The target is a FAS1-like dehydratase domain-containing protein from Gordonia, and the sequence used here may be just one domain of it. The site runs along a strand that carries both hydrophobic and acidic side chains, with a neighboring strand, two helices and a few loops around it.

Target sequence: MDSLVEGLSYAIDDVVVDPEHVAEFSAILGAPDDVVPPSYFNVVLMGVVREFVMSGAVPHHGVVHTAEAATYKRTLRLGEVVSTTLEVTTVRRRAGAVQVVTTTTVSAPDEPEIAVVTTTIAFEEEGAAADE

The binder is an antibody Fv, starting from: VH: DVQLQESGPSLVKPSQTLSLTCSVTGDSRRRQSVSWIRKFPGNRLEYMGFVDAQDIIRYNPSLKSRISITRDTSKNQYYLDLNSVTTEDTATYYCANLRLSYWGQGTLVTVSA VL: DIVLTQSPATLSVTPGNSVSLSCRASQSVGNNLHWYQQKSHESPRLLIKYASTLESGIPSRFSGSGSGTDFTLSINSVETEDFGMYFCQQYNGFPYTFGGGTKLEIK

Modelled complex:
């Protein structure tokens, strides 16, 4: 169980933009399968987000997404292998509420920030009930 | 620091299944992609297949459905099965990450009657 | 499959001299070409990634160049620890493939 502190981070290297999986994903969207749809960034980032959630650093329920911002420098390419990170960049506690900002990055060789997604979540601080 | 280590039998008879395990230790907060590579006598390397951190699995077509790569995420172990082996499958078998920047020590498997 | 052809097959060199090893791809691999060293009884070791980027911890006497189909690994002032096998490898198309290797040996 990881402590929720600024600088807490997770990384998954060697995430493949697999042509067959992209084709399955694109078929659901009705999009061409020879181009990676921009929404495929969500698929690529799922692993590092899952590591954060499964760490126990945040509650499994009662978590609200309050803001999201993303910058994409380019789309993903078929067959490409990327690295992903998630870092807790801010933890703020006020009046029994916890606000967390995470910064999630997709990178490739010589391209440190293909995508940067900043997510703000909030939840109520666990008191005696959290000890249950 | 991530460490990979292969384990399994060093001798397998023809027509049997070669089964190897790759154990991954080190950074438990990271899921690994695992590749299997083999080196034949005479220094020829063959990329056999991979499983990525999101359970995408691909096999070299040269292995023609004889190969299976699986994983147990709770044990951080990765498994290679190669069915119906012949003496031509005699090789040193390695596990590595997908980009081949971390390699196990390798294990020699001899296929002999 | 993308075929990688390495030359020469064997290269004999006196320590202190410089050498270049060649890798040629059967079709363009862009910069997705990587170099490995394997010494006797050791696992392969990544030297150069993406044609020209030196892997962390690798001595600066190693360098890589090229793109597309023609690639070169250079070793300035070869040291005795550098003798062994050198392989190129591509990630541009699956199945990923290796070259046949160049043996670097003492002259």
């Amino acid at each position: 169980m990881d402590s929720l502190v600024e600088g807490l981070s997770y990384a998954i290297d060697d995430v493949v933009v697999d042509p067959e999986h992209v084709a399955e994903f694109s078929a659901i969207l009705g999009a061409p399968d020879d181009v990676v749809p921009p929404s495929y960034f969500n698929v690529v980032l799922m692993g590092v987000v899952r590591e954060f959630v499964m760490s126990g650093a945040v509650p499994h329920h009662g978590v609200v997404h309050t803001a999201e911002a993303a910058t994409y420098k380019r789309t993903l390419r078929l067959g490409e292998v990327v690295s992903t990170t998630l870092e807790v960049t801010t933890v703020r506690r006020r009046a029994g509420a916890v606000q967390v900002v995470t910064t999630t990055t997709v990178s490739a060789p010589d391209e440190p920030e293909i995508a940067v997604v900043t997510t703000t979540i909030a939840f109520e601080e666990e008191g005696a009930a959290a000890d249950e | 620091d991530v460490q990979l280590q292969e384990s399994g039998p060093s001798l397998v008879k023809p027509s049997q299944t070669l089964s190897l395990t790759c154990s991954v230790t080190g950074d438990s907060r990271r899921r690994q992609s695992v590749s299997w590579i083999r080196k034949f006598p005479g220094n020829r390397l063959e990329y056999m297949g991979f499983v990525d951190a999101q359970d995408i699995i691909r096999y070299n077509p040269s292995l023609k459905s004889r190969i299976s790569i699986t994983r147990d995420t709770s044990k951080n172990q990765y498994y290679l099965d190669l069915n119906s082996v012949t003496t031509e499958d005699t090789a040193t078998y390695y596990c590595a990450n997908l980009r081949l920047s971390y390699w196990g020590q390798g294990t020699l498997v001899t296929v002999s009657a | 499959d993308i075929v990688l052809t390495q030359s020469p097959a064997t290269l004999s060199v006196t320590p202190g001299n410089s050498v270049s090893l060649s890798c040629r791809a059967s079709q363009s691999v862009g910069n997705n070409l990587h170099w490995y060293q394997q010494k006797s009884h050791e696992s392969p070791r990544l030297l150069i990634k993406y044609a020209s980027t030196l892997e962390s911890g690798i001595p600066s006497r190693f360098s890589g160049s090229g793109s597309g189909t023609d690639f070169t690994l250079s070793i300035n002032s070869v040291e005795t620890e550098d003798f062994g096998m050198y392989f190129c490898q591509q990630y541009n198309g699956f199945p990923y493939t290796f070259g046949g290797g160049t043996k670097l040996e003492i002259k």

All structures and binding effects described here are predictions; none is measured. Numbering is sequential along each chain, with no antibody scheme applied. Binder residues are marked heavy or light, and unmarked residues belong to the target.

At the start, heavy CDR1 lies along A11 to D14, with heavy R29 reaching out to D2. Heavy CDR2 covers V15 to E20, where heavy R58 pairs with D18 and E20. In CDR3, heavy L98 and R99 meet D14 and V81, and light Y50 rests against P109. A script chooses the changes, and each variant is built on, and compared with, the working design, the best one so far.

We begin with heavy R30H. The arginine lies against A11 and forms a salt bridge with D13. The variant's predicted affinity seems about the same as that of the starting design, which stays in place. Histidine keeps the A11 contact without the salt bridge, suggesting that this charge pair is not essential.

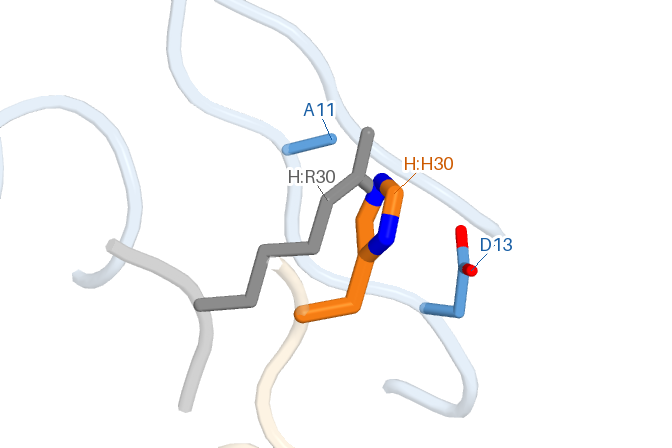
Heavy R30H beside A11 and D13, with the old side chain in gray, the new one in orange and target residues in blue. The close-ups each come from a single predicted structure, whose polar contacts are dashed; a bond that most other predictions lack is treated as absent in the text.

Heavy R30I replaces the same arginine, between A11 and D13, with a branched hydrocarbon. The model points to impaired binding, and the change is dropped. The variant has no reliable docking geometry to inspect. Since histidine is tolerated, I suspect isoleucine's branching or lack of polarity beside D13 more than the lost charge.

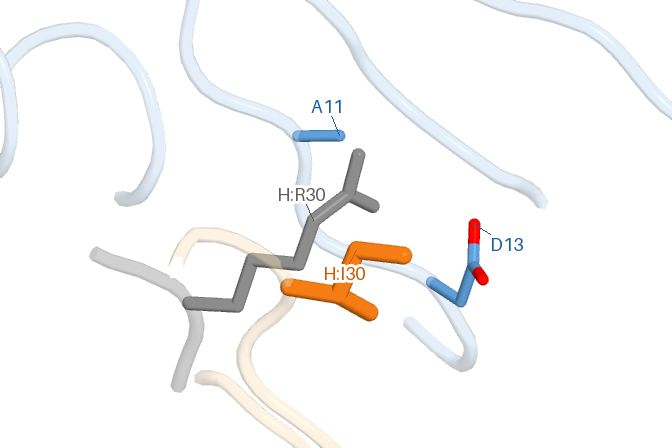
Heavy R30I with A11 and D13.

Heavy F50Y adds a hydroxyl to the ring that sits on V16. It is expected to weaken binding, so the phenylalanine stays. The complex is too uncertain to assign contacts, but the hydroxyl may be awkward to accommodate near V16 and D18.

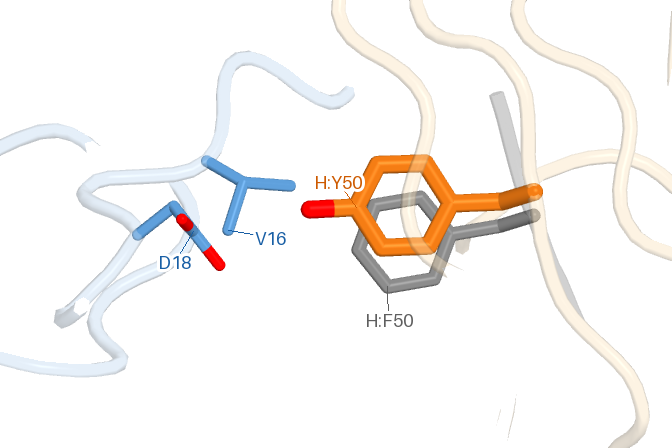
Heavy F50Y with V16 and D18.

Heavy F50L swaps that ring on V16 for a smaller aliphatic group. The predicted hold on the target is far looser, and this too is set aside. Again no dependable arrangement emerges. Hydrophobicity alone appears insufficient, perhaps because covering V16 takes a broad, flat surface.

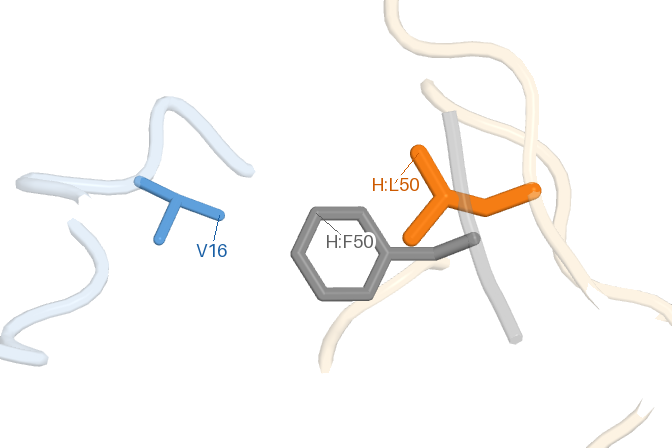
Heavy F50L with V16.

Heavy I56F puts a ring where isoleucine leans on D18. When it is modeled, the complex is destabilized, and the isoleucine is retained. The binder cannot be placed with confidence, so I can only guess that the ring is too bulky for this spot.

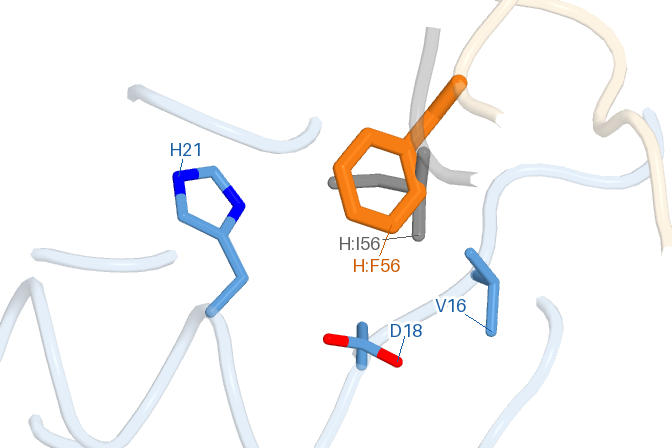
Heavy I56F with V16, D18 and H21.

Heavy Q54F replaces a glutamine that touches V15. The computed interaction loses a great deal of strength against the starting design, which remains the working design. With no trustworthy model of the complex, one possibility is that a rigid ring cannot fit between V15 and the nearby helix.

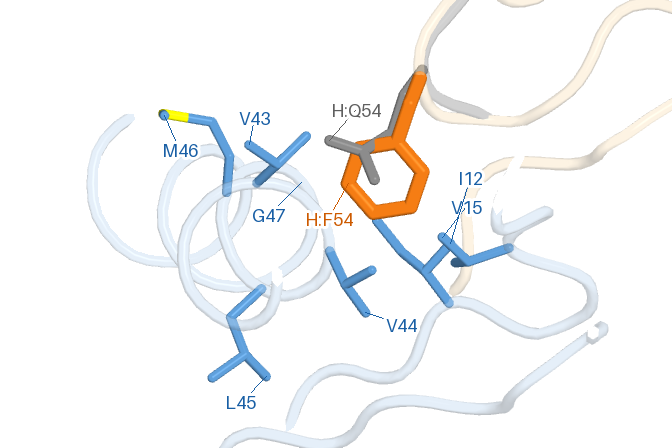
Heavy Q54F laid onto the earlier design's pose, with I12, V15 and V43 to G47.

Heavy F50W enlarges the ring over V16 to an indole. Predicted affinity is far higher, and this becomes the working design. The tryptophan spans V16 and D18. Elsewhere, heavy R29 and R31 gain main-chain hydrogen bonds with A11, and heavy R29 reaches L8, while heavy D52 loses its bond to the V16 backbone. The broader ring probably seats the binder so that CDR1 can pair with the target strand. That would fit the result with leucine, and the indole offers its extra area without tyrosine's projecting hydroxyl.

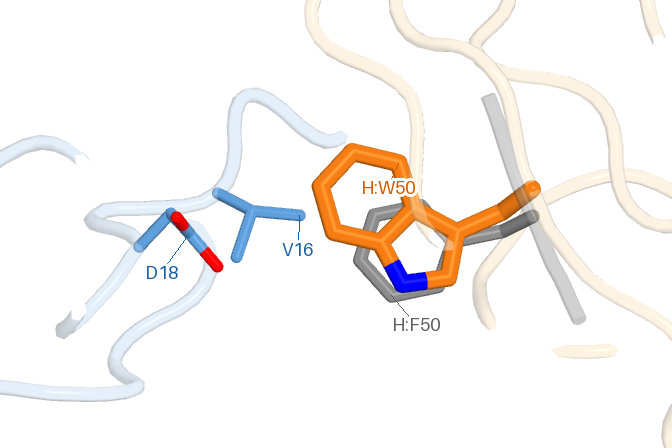
Heavy F50W with V16 and D18.

Heavy Q54L acts on a glutamine that, in the working design, touches G47 and hydrogen-bonds to the backbone of V43 and G47. The model indicates improved binding, and the leucine is carried forward. It gives up those bonds and nestles against V43 and M46. This patch seems to reward nonpolar contact, provided the side chain is smaller or more adaptable than phenylalanine, which was tried before the tryptophan arrived.

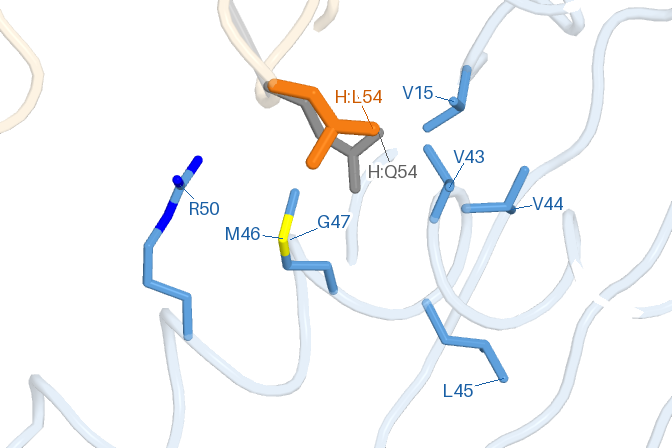
Heavy Q54L with V15, V43 to G47 and the target's R50.

Heavy R29N, Q32T and L54Q come together. Heavy R29 pairs with D2, lies across L8 and Y10 and bonds to A11 through its main chain; heavy Q32 hydrogen-bonds to D13; and heavy L54 touches V43 and M46. The combination is expected to weaken binding greatly and is discarded. The asparagine keeps Y10 and A11 and finds the S9 backbone, but loses D2 and L8. The threonine bonds to D14 in place of D13, and the glutamine returns to the V43 backbone and G47. Undoing the leucine probably costs something, given the previous variant, but the shares of the other two cannot be separated.

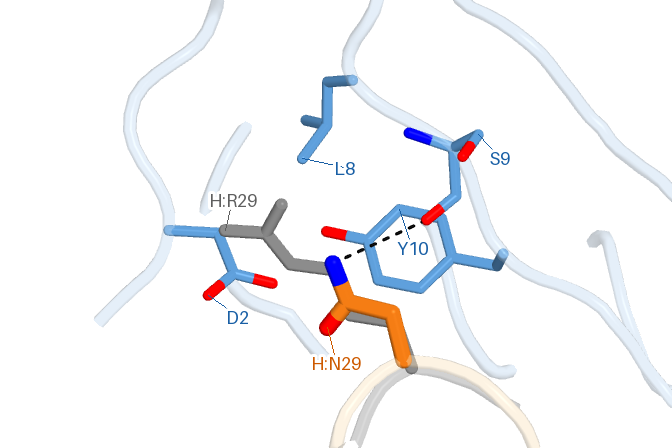
Heavy R29N with D2, L8, S9 and Y10.

Light Y91D changes a CDR3 tyrosine that has no persistent contact with the target. The predicted hold is tighter, and the change joins the working design. The aspartate makes no lasting contact either. Heavy L54 gains V15 and heavy R99 gains P109, while heavy N97 loses a hydrogen bond to D14. The effect is presumably indirect, and the contacts do not really explain it.

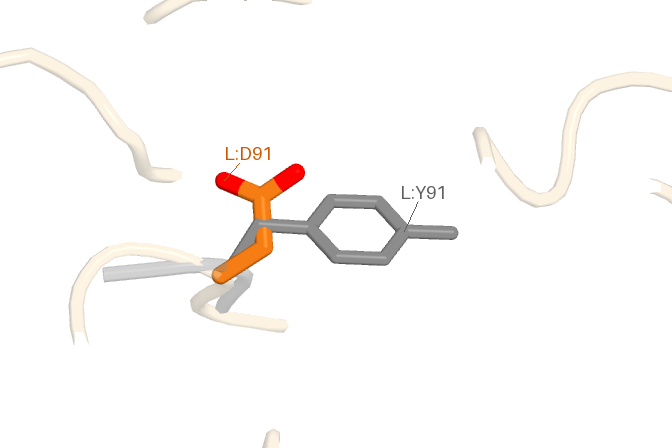
Light Y91D, with no target residue close enough to be drawn.

Next are heavy S33P, W50I and D52S. The serine hydrogen-bonds to the backbone of D13 and D14, the tryptophan covers V16 and D18, and the aspartate only grazes V15 and V16. In the model the complex is strongly destabilized, so none is kept. No convincing bound arrangement is found. Proline lacks both the amide hydrogen and the hydroxyl of serine, and isoleucine recalls the earlier leucine at heavy position 50. Either could do harm, but no single change can be blamed.

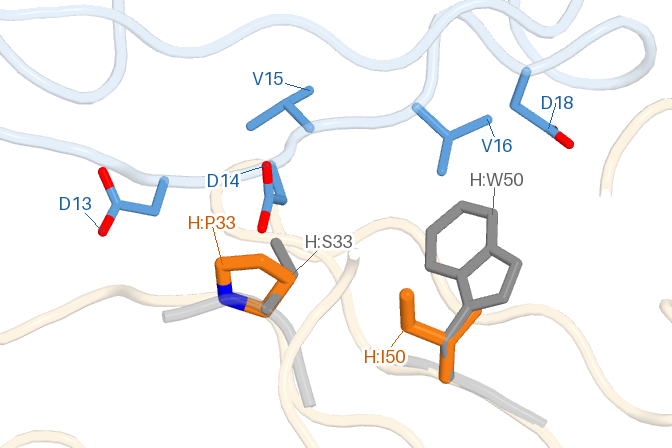
Heavy S33P and W50I laid onto the earlier design's pose, with D13 to V16 and D18.

Heavy R30G removes the side chain that lies over A11 and D13 and forms a salt bridge with the latter. The predicted interaction is far weaker than the working design's, and the arginine stays. Glycine has no stable contact, and its neighbors suffer too: heavy R29 and R31 lose their main-chain bonds with A11, and heavy R29 leaves L8. New contacts from heavy S33 to D14 and heavy D52 to V16 evidently do not compensate. Taken with histidine and isoleucine, this suggests that a sizable polar side chain helps hold the loop against the strand.

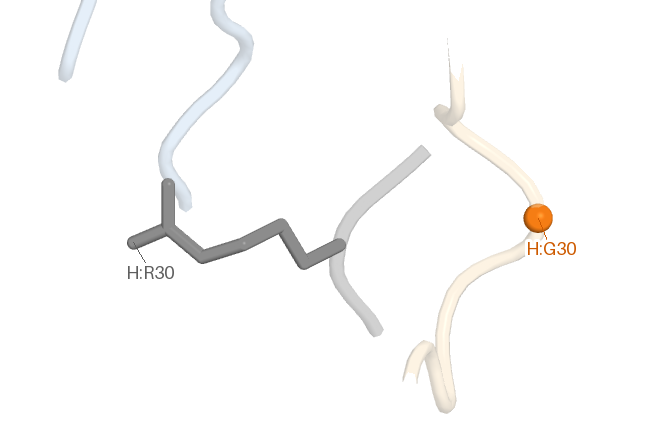
Heavy R30G with the old binder laid onto the new pose and no target residue close enough to be drawn.

Heavy W50R and I56L are combined with light Y50E. The tryptophan covers V16 and D18, the isoleucine now touches H21, and the tyrosine rests on P109. Predicted affinity is far lower, and the working design is unchanged. The arginine forms a salt bridge with D18 but leaves V16, the leucine keeps H21, and the glutamate loses P109. Heavy S33 also loses its bonds to D13, and heavy L54 comes off V15. A new charge pair seems a poor trade for two aromatic contacts, although the three changes are not tested separately.

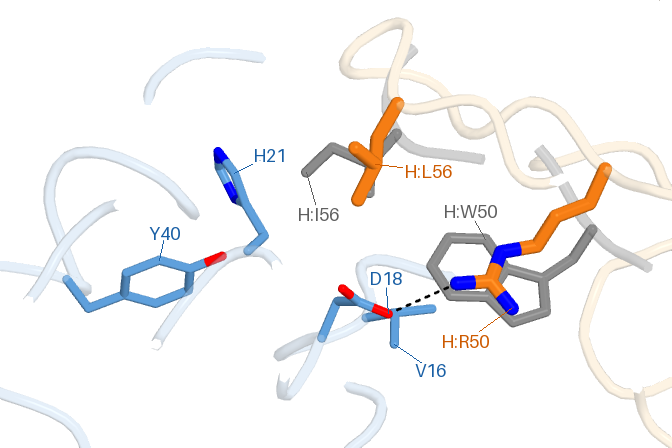
Heavy I56L and W50R with V16, D18, H21 and Y40.

Heavy A53V enlarges an alanine that touches I12. The model reports impaired binding, so it is not adopted. Valine keeps I12 and adds a backbone hydrogen bond to the target's R50, but heavy S33 shifts its bonding from D13 toward D14, and heavy L54 moves from V15 to M46. The extra bulk probably nudges the loops out of their preferred position.

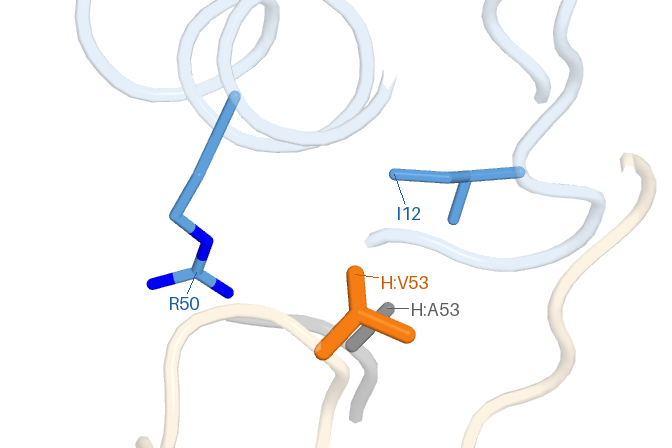
Heavy A53V with the target's I12 and R50.

Heavy A53G, D55G and I56L arrive together. The alanine touches I12, the aspartate has no regular partner, and the isoleucine touches H21. They are expected to improve binding, and all three are kept. Heavy G53 makes a main-chain hydrogen bond with D14, heavy G55 remains out of contact, and heavy L56 reaches both D18 and H21. Heavy D52 settles on V15 and regains the V16 backbone, and heavy S33 bonds to the D14 side chain. In exchange, heavy S33 loses its main-chain bond with D13, and heavy R31 and Q32 lose some packing against E51 and D13, respectively. The glycines may let CDR2 approach the strand more closely, but the credit belongs to the set.

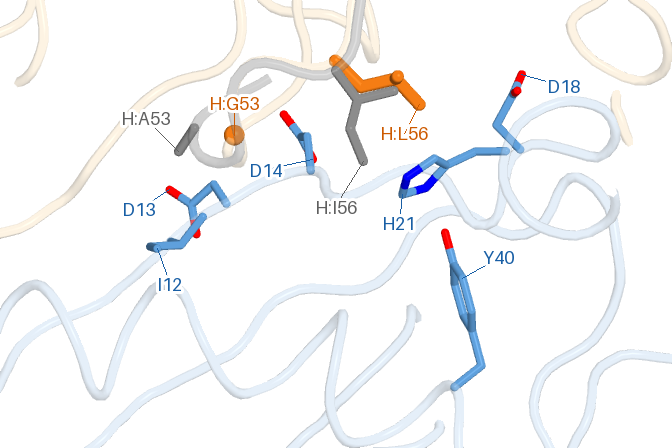
Heavy I56L and A53G with I12 to D14, D18, H21 and Y40.

That variant is the best overall, carrying heavy F50W, A53G, Q54L, D55G and I56L, and light Y91D. It is predicted to bind far better than the starting design, and its interface is modeled with confidence.

Final sequence: VH: DVQLQESGPSLVKPSQTLSLTCSVTGDSRRRQSVSWIRKFPGNRLEYMGWVDGLGLIRYNPSLKSRISITRDTSKNQYYLDLNSVTTEDTATYYCANLRLSYWGQGTLVTVSA VL: DIVLTQSPATLSVTPGNSVSLSCRASQSVGNNLHWYQQKSHESPRLLIKYASTLESGIPSRFSGSGSGTDFTLSINSVETEDFGMYFCQQDNGFPYTFGGGTKLEIK

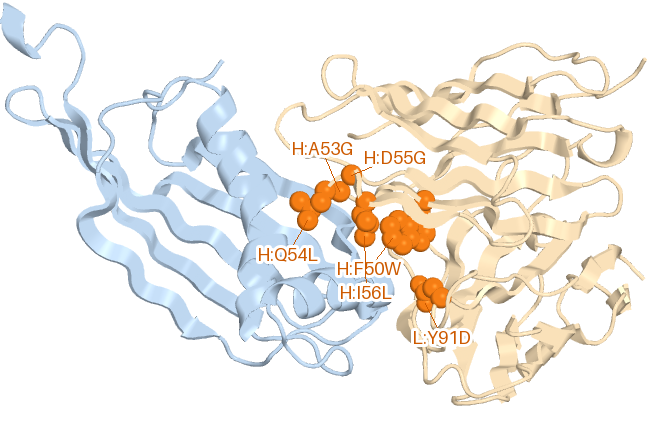
The whole final complex, with the target in pale blue, the binder in pale orange and side chains that differ from the start as orange spheres.

For this target, the predictions favor a binder that follows the strand from A11 to V16, bonding to its backbone through heavy R29, R31, S33, D52 and G53 while covering its hydrophobic side chains. The clearest preferences are tryptophan at heavy 50, over V16, and leucine at heavy 54, which ends up against I12 and V15. Heavy 30 appears to need a sizable polar residue, heavy 53 a small one, and heavy 56 an aliphatic one near D18 and H21. Aspartate at light 91 helps for reasons that remain unclear.

Around this core, heavy R29, R30, R31, R58 and R99 pair with the acidic D2, D13, E51, D18, E20 and D14, while heavy L98 covers V16 and V81 and light Y50 covers P109. Most of these are never changed alone, so their individual worth is uncertain. The predictions argue against leucine or tyrosine at heavy 50, phenylalanine at heavy 54 or 56, valine at heavy 53, and glycine or isoleucine at heavy 30. More tentatively, they discourage proline at heavy 33 and giving up aromatic contacts for a salt bridge.